User: The target is a PilZ domain-containing protein from Myxococcota.

Target sequence: MSHFRAHERRSVRLPVDLVGQRSGASSRGLVIDVSLAGAGLETEEALLAGEHLTISFATPTLWDPLVVMAVVAWAQPPQWIDAPEAGGRGRLVARAGVQFEFAAPADVLAMFDMLSAL

Starting minibinder: HRRKFSEEEIQEIAEELAEEFGDELSEVFMEKYGVDPEDVREDIVALFVAVLQYVNRHPNEDPAEVFVDFLKKLGPGIDEEVIEKFKDAIDEFF

Co-folded model of the target and the binder:
Amino acid sequence: MSHFRAHERRSVRLPVDLVGQRSGASSRGLVIDVSLAGAGLETEEALLAGEHLTISFATPTLWDPLVVMAVVAWAQPPQWIDAPEAGGRGRLVARAGVQFEFAAPADVLAMFDMLSAL
Amino acid sequence: HRRKFSEEEIQEIAEELAEEFGDELSEVFMEKYGVDPEDVREDIVALFVAVLQYVNRHPNEDPAEVFVDFLKKLGPGIDEEVIEKFKDAIDEFF
């Protein structure tokens, strides 16, 4: 890994579980870029700016998943995306940006450690 | 009642701490985490911003104790003299 930069967002594709504080509902999402400060998300359900989320990252090298609280900084409405290889049937994709709000200083190091192993 | 710092103030404090202590911490970042030398200062700033934001959200916790605990987890081999200087620097901001 020749270009680890925790302060800079890096393109990734990390499956995550999301739990909204507003609804308590869980859903799946995809982290498409990430830094120590935050992440870009793709979800099927629209998010709202100001909404608080819990994000669970699967970490194969750890016993427990990394769980991080975040606030939605911006959110886009869902967009229909075509899938030409599947006969033109598409799906709804909503993008959002989140800022992490770590619940403990140890979680900062856990995120930094995860980012260094990517 | 400890006042909350703005995001701009947090960035400034993090940059001042990184300037003062960055050399002492650089080996931890390069050796333990594999950070390239050219990115070390900005990664230190990013870590300090995250911890300062935590301190802002937890006004009942002592900032010096939070940072000492954080530094000991970041690098167990960090010199006690460096930790004490860092503690004094934090106390000046709060």

Every structure and binding outcome discussed here is computed, not measured.

Will Asp36Tyr+Glu42Asp let the binder engage the target more strongly?

Advisor: No, about as strongly, by prediction. In a binder loop, Asp36 only grazes the target's His3, whereas Tyr36 rests against His3 and Met1 and hydrogen-bonds to the Met1 backbone. In binder helix 2, the shorter Asp42 still touches target His7 but loses the hydrogen bond to it, and binder Asp39 slips off His7. Gains and losses may cancel. The starting design remains the template, the best design so far, on which the next mutant is built.

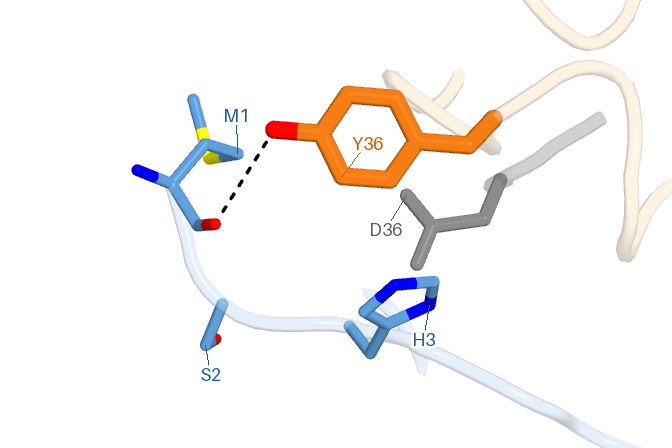
Asp36Tyr beside target Met1, Ser2 and His3, with the old side chain gray, the new one orange and target residues blue. The close-ups each come from a single predicted structure, whose polar contacts are dashed; the text goes by what most predictions agree on, which may be fewer bonds.

User: Explain briefly how Phe29Tyr+Glu42Lys changes binding.

Advisor: It erodes predicted binding severely. Tyr29, in helix 1, keeps the contact with target Phe112, while Lys42 touches target His7 without glutamate's hydrogen bond. Binder Val35 and Ala50 lose target Phe4 and Phe102, respectively. A hydroxyl in a nonpolar contact or a positive charge near target Arg5 could be responsible, but this mutant cannot separate the two.

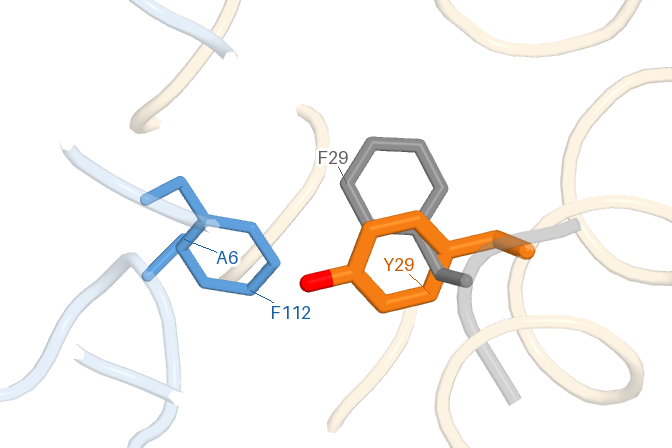
Phe29Tyr with target Ala6 and Phe112.

User: Does Tyr33Ser+Ala46Met give the target a stronger partner than the template?

Advisor: No, a weaker one is predicted. Tyr33 in helix 1 lies against target Phe112, but the small serine only brushes Ser116. In helix 2, Met46 meets target Leu36 where alanine meets His7. The binder shifts, gaining a salt bridge from its Lys32 to target Asp113 but losing the one from its Asp39 to target Arg5, along with the Val35 contact with target Phe4. Either the missing ring or the added bulk might unsettle it.

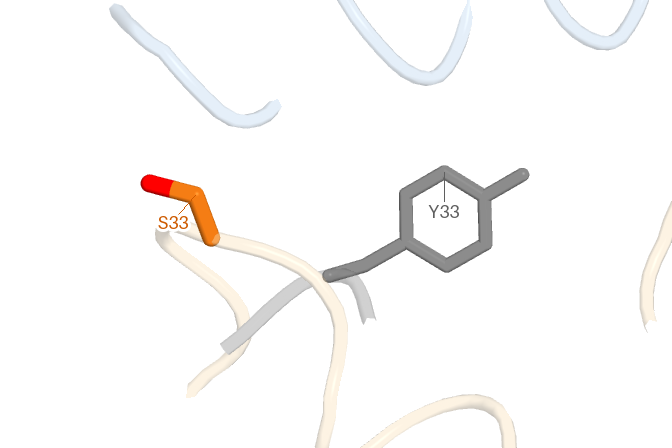
Tyr33Ser, with the old binder laid onto the new pose and no target residue near enough to draw.

User: Compare Val35Ala+Phe70Val with the template: which binds more tightly?

Advisor: The template does, as modelled. Both mutations shrink nonpolar side chains. Loop residue Ala35 hardly reaches target Phe4, and Val70 in helix 3 keeps target Pro105 and Leu109 but loses Val108. Binder Tyr33 and Ala50 pick up contacts while Asp43 and Leu47 give some up. Poorer coverage of the target's hydrophobic surface is a plausible cause.

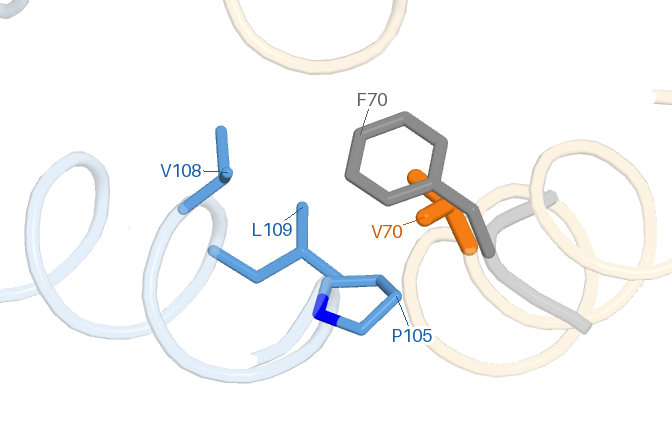
Phe70Val with target Pro105, Val108 and Leu109.

User: Tell me if Glu38Met+Leu74Gln compromises binding.

Advisor: Yes, predicted binding is compromised. Glu38 in helix 2 only skims target Arg5, and methionine finds no lasting contact. Leu74 in helix 3 sits against target Leu109, which polar glutamine scarcely touches. Losing that pairing of leucines seems the likelier cause, though the lost charge at position 38 may contribute.

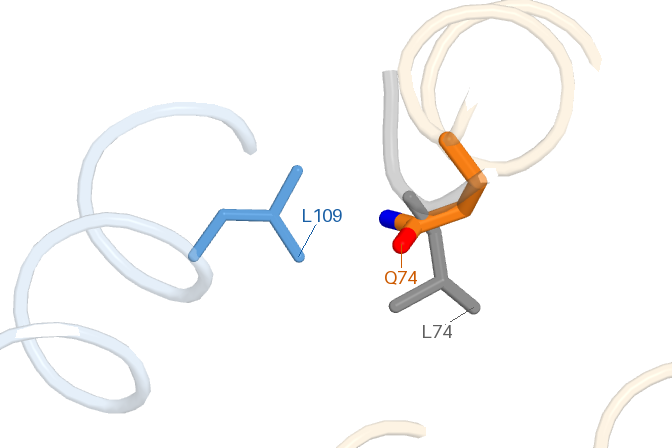
Leu74Gln with target Leu109.

User: Will Arg3Pro+His58Asn make the binder hold the target more strongly?

Advisor: No, it is expected to hold about as strongly. Both positions lie in binder loops. Position 3 has no stable target contact with either side chain, and Asn58 gives up only a glancing touch on target Ala103, so the interface changes little.

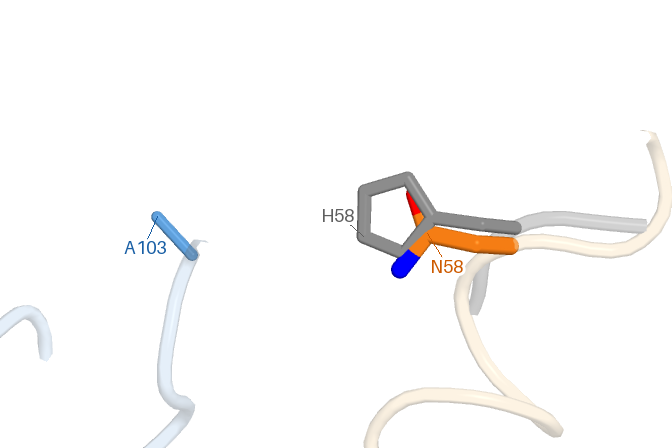
His58Asn with target Ala103.

User: How does Glu42Asp+Arg57Asn change binding?

Advisor: It erodes binding in the prediction. Arg57 in helix 2 lies along target Glu101 and hydrogen-bonds to the Phe102 backbone; the shorter asparagine does neither. Asp42 again loses the hydrogen bond to target His7, and binder Asp39 loses its touch there. Since Glu42Asp is tolerated alongside Asp36Tyr, suspicion falls on Arg57Asn, although the tyrosine could be masking a cost in that mutant.

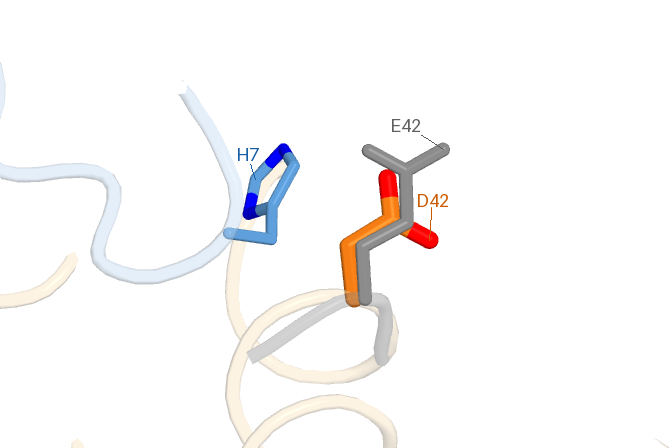
Glu42Asp with target His7.

User: Check whether Asp36Lys+Phe94Tyr gives the target a stronger partner.

Advisor: No, the computed result is an equivalent one. Lys36 leans on target His3 more fully than aspartate does, while binder Asp39 loses contact with target His7. Position 94, at the binder's end, makes no lasting contact either way. Accepting both a ring and a reversed charge, position 36 looks permissive.

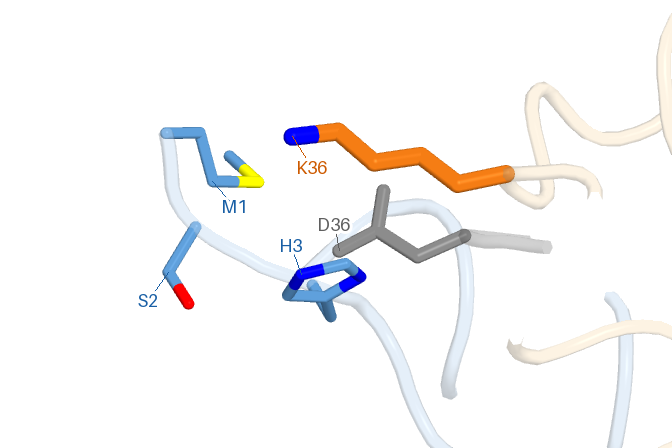
Asp36Lys with target Met1, Ser2 and His3.

User: Which binds more tightly, Glu42Ser+Arg57Asn or the template?

Advisor: The template is predicted to. Ser42 touches target His7 without the hydrogen bond, Asn57 again lets go of target Glu101 and Phe102, and binder Val35 loses target Phe4. Both mutants carrying Asn57 fall behind, which suggests that arginine's reach matters, though both also alter position 42.

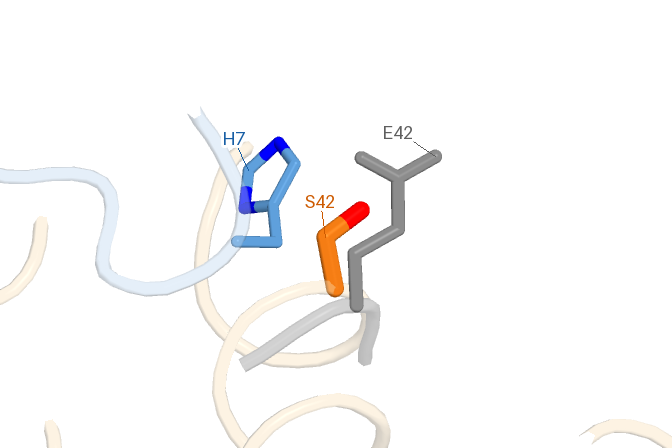
Glu42Ser with target His7.

User: Does Val51Ile+Leu74Val compromise binding?

Advisor: No, modelled binding is intact, though no better, so the template stays. In helix 2, Ile51 reaches target Pro105 and Val108, which valine does not, and Val74 keeps the contact with target Leu109. Binder Val35 gains target Phe112 while Asp39 loses target His7. Set beside glutamine, valine hints that position 74 can be smaller if it stays nonpolar, unless Ile51 is offsetting a loss.

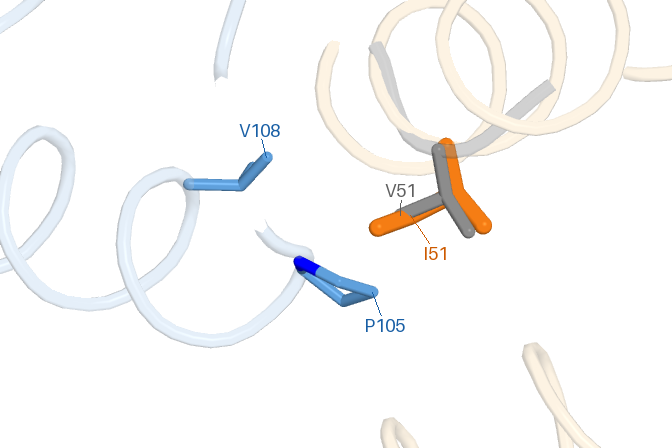
Val51Ile with target Pro105 and Val108.

User: Will Arg2His+Phe29Met let the binder engage the target more strongly?

Advisor: Yes, more strongly, according to the prediction, and this mutant becomes the template. Loop position 2 has no stable target contact before or after. Met29 rests on target Phe112 as phenylalanine does, and binder Val35 loses target Phe4, so the contacts do not explain the gain. Flexible methionine may fit the ring better, but neither mutation is tested alone.

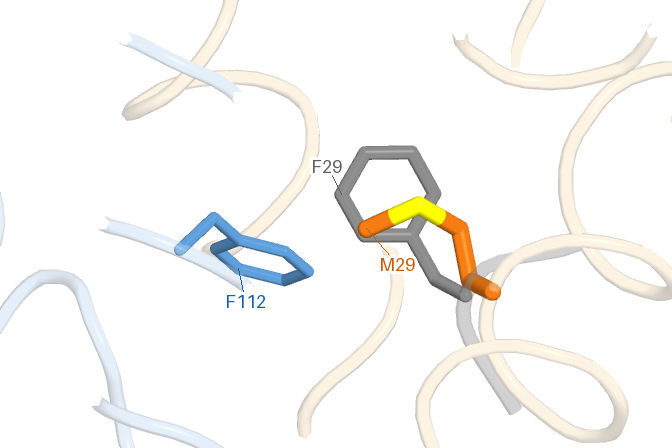
Phe29Met with target Phe112.

User: Explain what Ala46Val+Tyr54Trp does to binding.

Advisor: It sharply erodes predicted binding. In helix 2, Val46 trades alanine's contact with target His7 for Ala6 and Leu36. Trp54 keeps target Ala104 and Pro105 and adds a hydrogen bond to the Phe102 backbone, but loses Ala103. The binder shifts, so its Asp36 leaves target His3 and its Asp39 no longer lies against target Arg5. Both mutants that enlarge Ala46 move the binder and fare worse, suggesting tight space there, though tryptophan's bulk may also count.

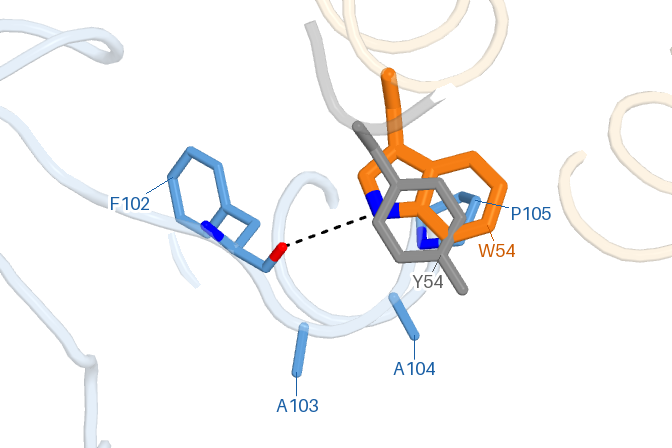
Tyr54Trp with target Phe102, Ala103, Ala104 and Pro105.

User: Is Asp43Glu+Leu47Phe a stronger partner for the target than the template?

Advisor: No, it is modelled as a weaker one. In helix 2, Glu43 keeps aspartate's hydrogen bonds to target Ala6 and His7 and adds one to the His7 backbone, but leaves Phe112. Phe47 retains target Leu36 and Phe112 and adds Val108 and Leu109. Binder Tyr33 and Val51 also gain contacts, yet Met29 comes away from target Phe112. The larger side chains may disturb the fit around that ring; more contacts need not mean a better interface.

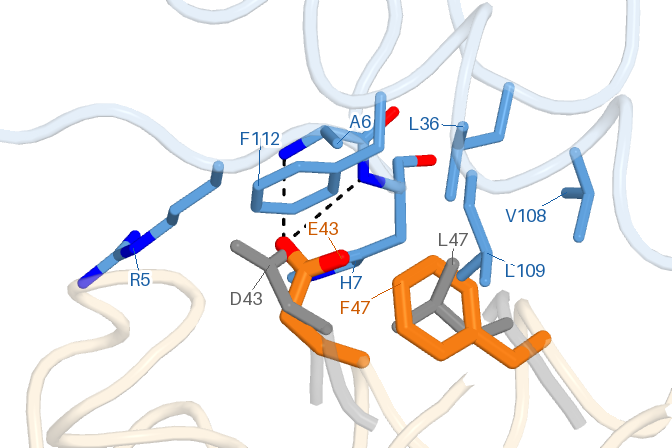
Asp43Glu+Leu47Phe with target Arg5, Ala6, His7, Leu36, Val108, Leu109 and Phe112.

User: Compare Glu24Asp+Lys87Arg with the template: which binds more tightly?

Advisor: Neither; they look equivalent in the predictions. These positions, in binder helices 1 and 4, keep their charges and make no lasting contact with the target before or after.

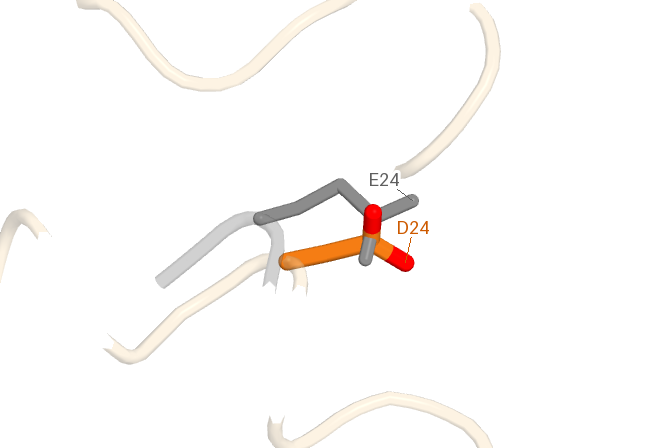
Glu24Asp, with no target residue close enough to draw.

User: Tell me if Asp43Asn+Gly75Asn compromises binding.

Advisor: It doesn't; it is predicted to strengthen it, and this mutant becomes the template. Asp43 hydrogen-bonds to target His7 and the Ala6 backbone. Asn43 instead bonds to the backbones of target Phe4 and Ala6, and lies against Phe4 as well as Phe112. An amide can both donate and accept hydrogen bonds, which may suit this stretch of backbone. Nearby, binder Val35 regains target Phe4, Glu38 hydrogen-bonds to target His3, and Glu42 forms a salt bridge with target Arg5, although binder Ala46, Leu47 and Ala50 shed contacts. Loop position 75 makes no stable contact either way, so Asn43 is the likelier contributor, though it is not isolated.

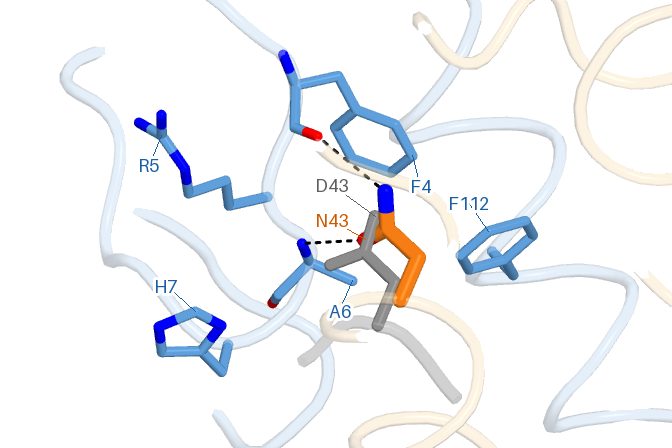
Asp43Asn with target Phe4, Arg5, Ala6, His7 and Phe112.

User: Will Glu38Phe+Asp39Asn let the binder engage more strongly?

Advisor: No, about as strongly, as computed, so the template is kept. Phe38 abandons glutamate's hold on target His3. Asn39 replaces the salt bridge to target Arg5 with a hydrogen bond and bonds to the His3 backbone, while binder Val35 loses target Phe4. Neutral hydrogen bonds may be enough at this end of helix 2.

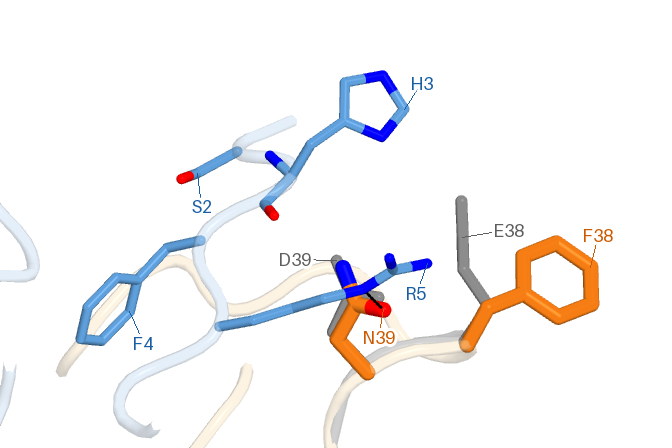
Glu38Phe+Asp39Asn with target Ser2, His3, Phe4 and Arg5.

User: Which design is best overall, and what does this target want from a binder?

Advisor: The best carries Arg2His+Phe29Met+Asp43Asn+Gly75Asn. It is predicted to bind far better than the start, and its interface is modelled with confidence.

Final sequence: HHRKFSEEEIQEIAEELAEEFGDELSEVMMEKYGVDPEDVRENIVALFVAVLQYVNRHPNEDPAEVFVDFLKKLNPGIDEEVIEKFKDAIDEFF

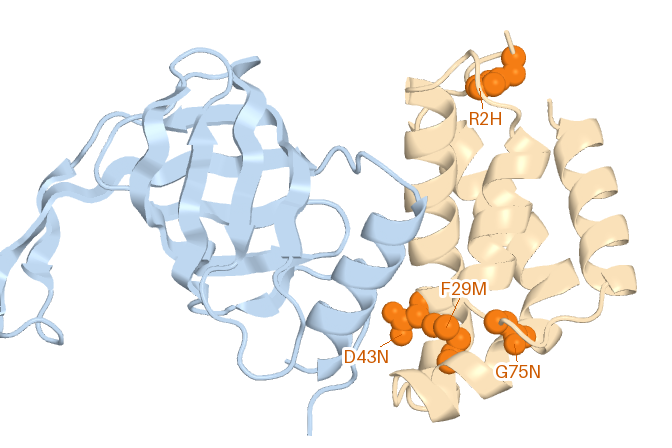
The whole final complex, with the target pale blue, the binder pale orange and the side chains that differ from the start as orange spheres.

The predictions favor nonpolar cover for the target's helix running from Pro105 to Ser116. Binder Met29, Tyr33 and Leu47 gather around target Phe112, while binder Ala50, Tyr54, Val66, Phe70 and Leu74 cover target Pro105, Val108 and Leu109. Beside that patch, they favor the long Arg57, which reaches the backbone of target Phe102.

For the target's loop from His3 to His7, they favor mostly polar partners: Asn43 for its backbone, Glu42 for Arg5 and His7, and a hydrogen-bonding side chain at binder position 39. Binder positions 36 and 38 appear more forgiving.

Because the mutations come in pairs, what to avoid is an inference. The predictions disfavor mutants that enlarge Ala46, add bulk at 43 and 47 together, shorten Tyr33, Arg57 or Phe70, or make position 74 polar. The largest predicted losses come with Phe29Tyr+Glu42Lys and Ala46Val+Tyr54Trp.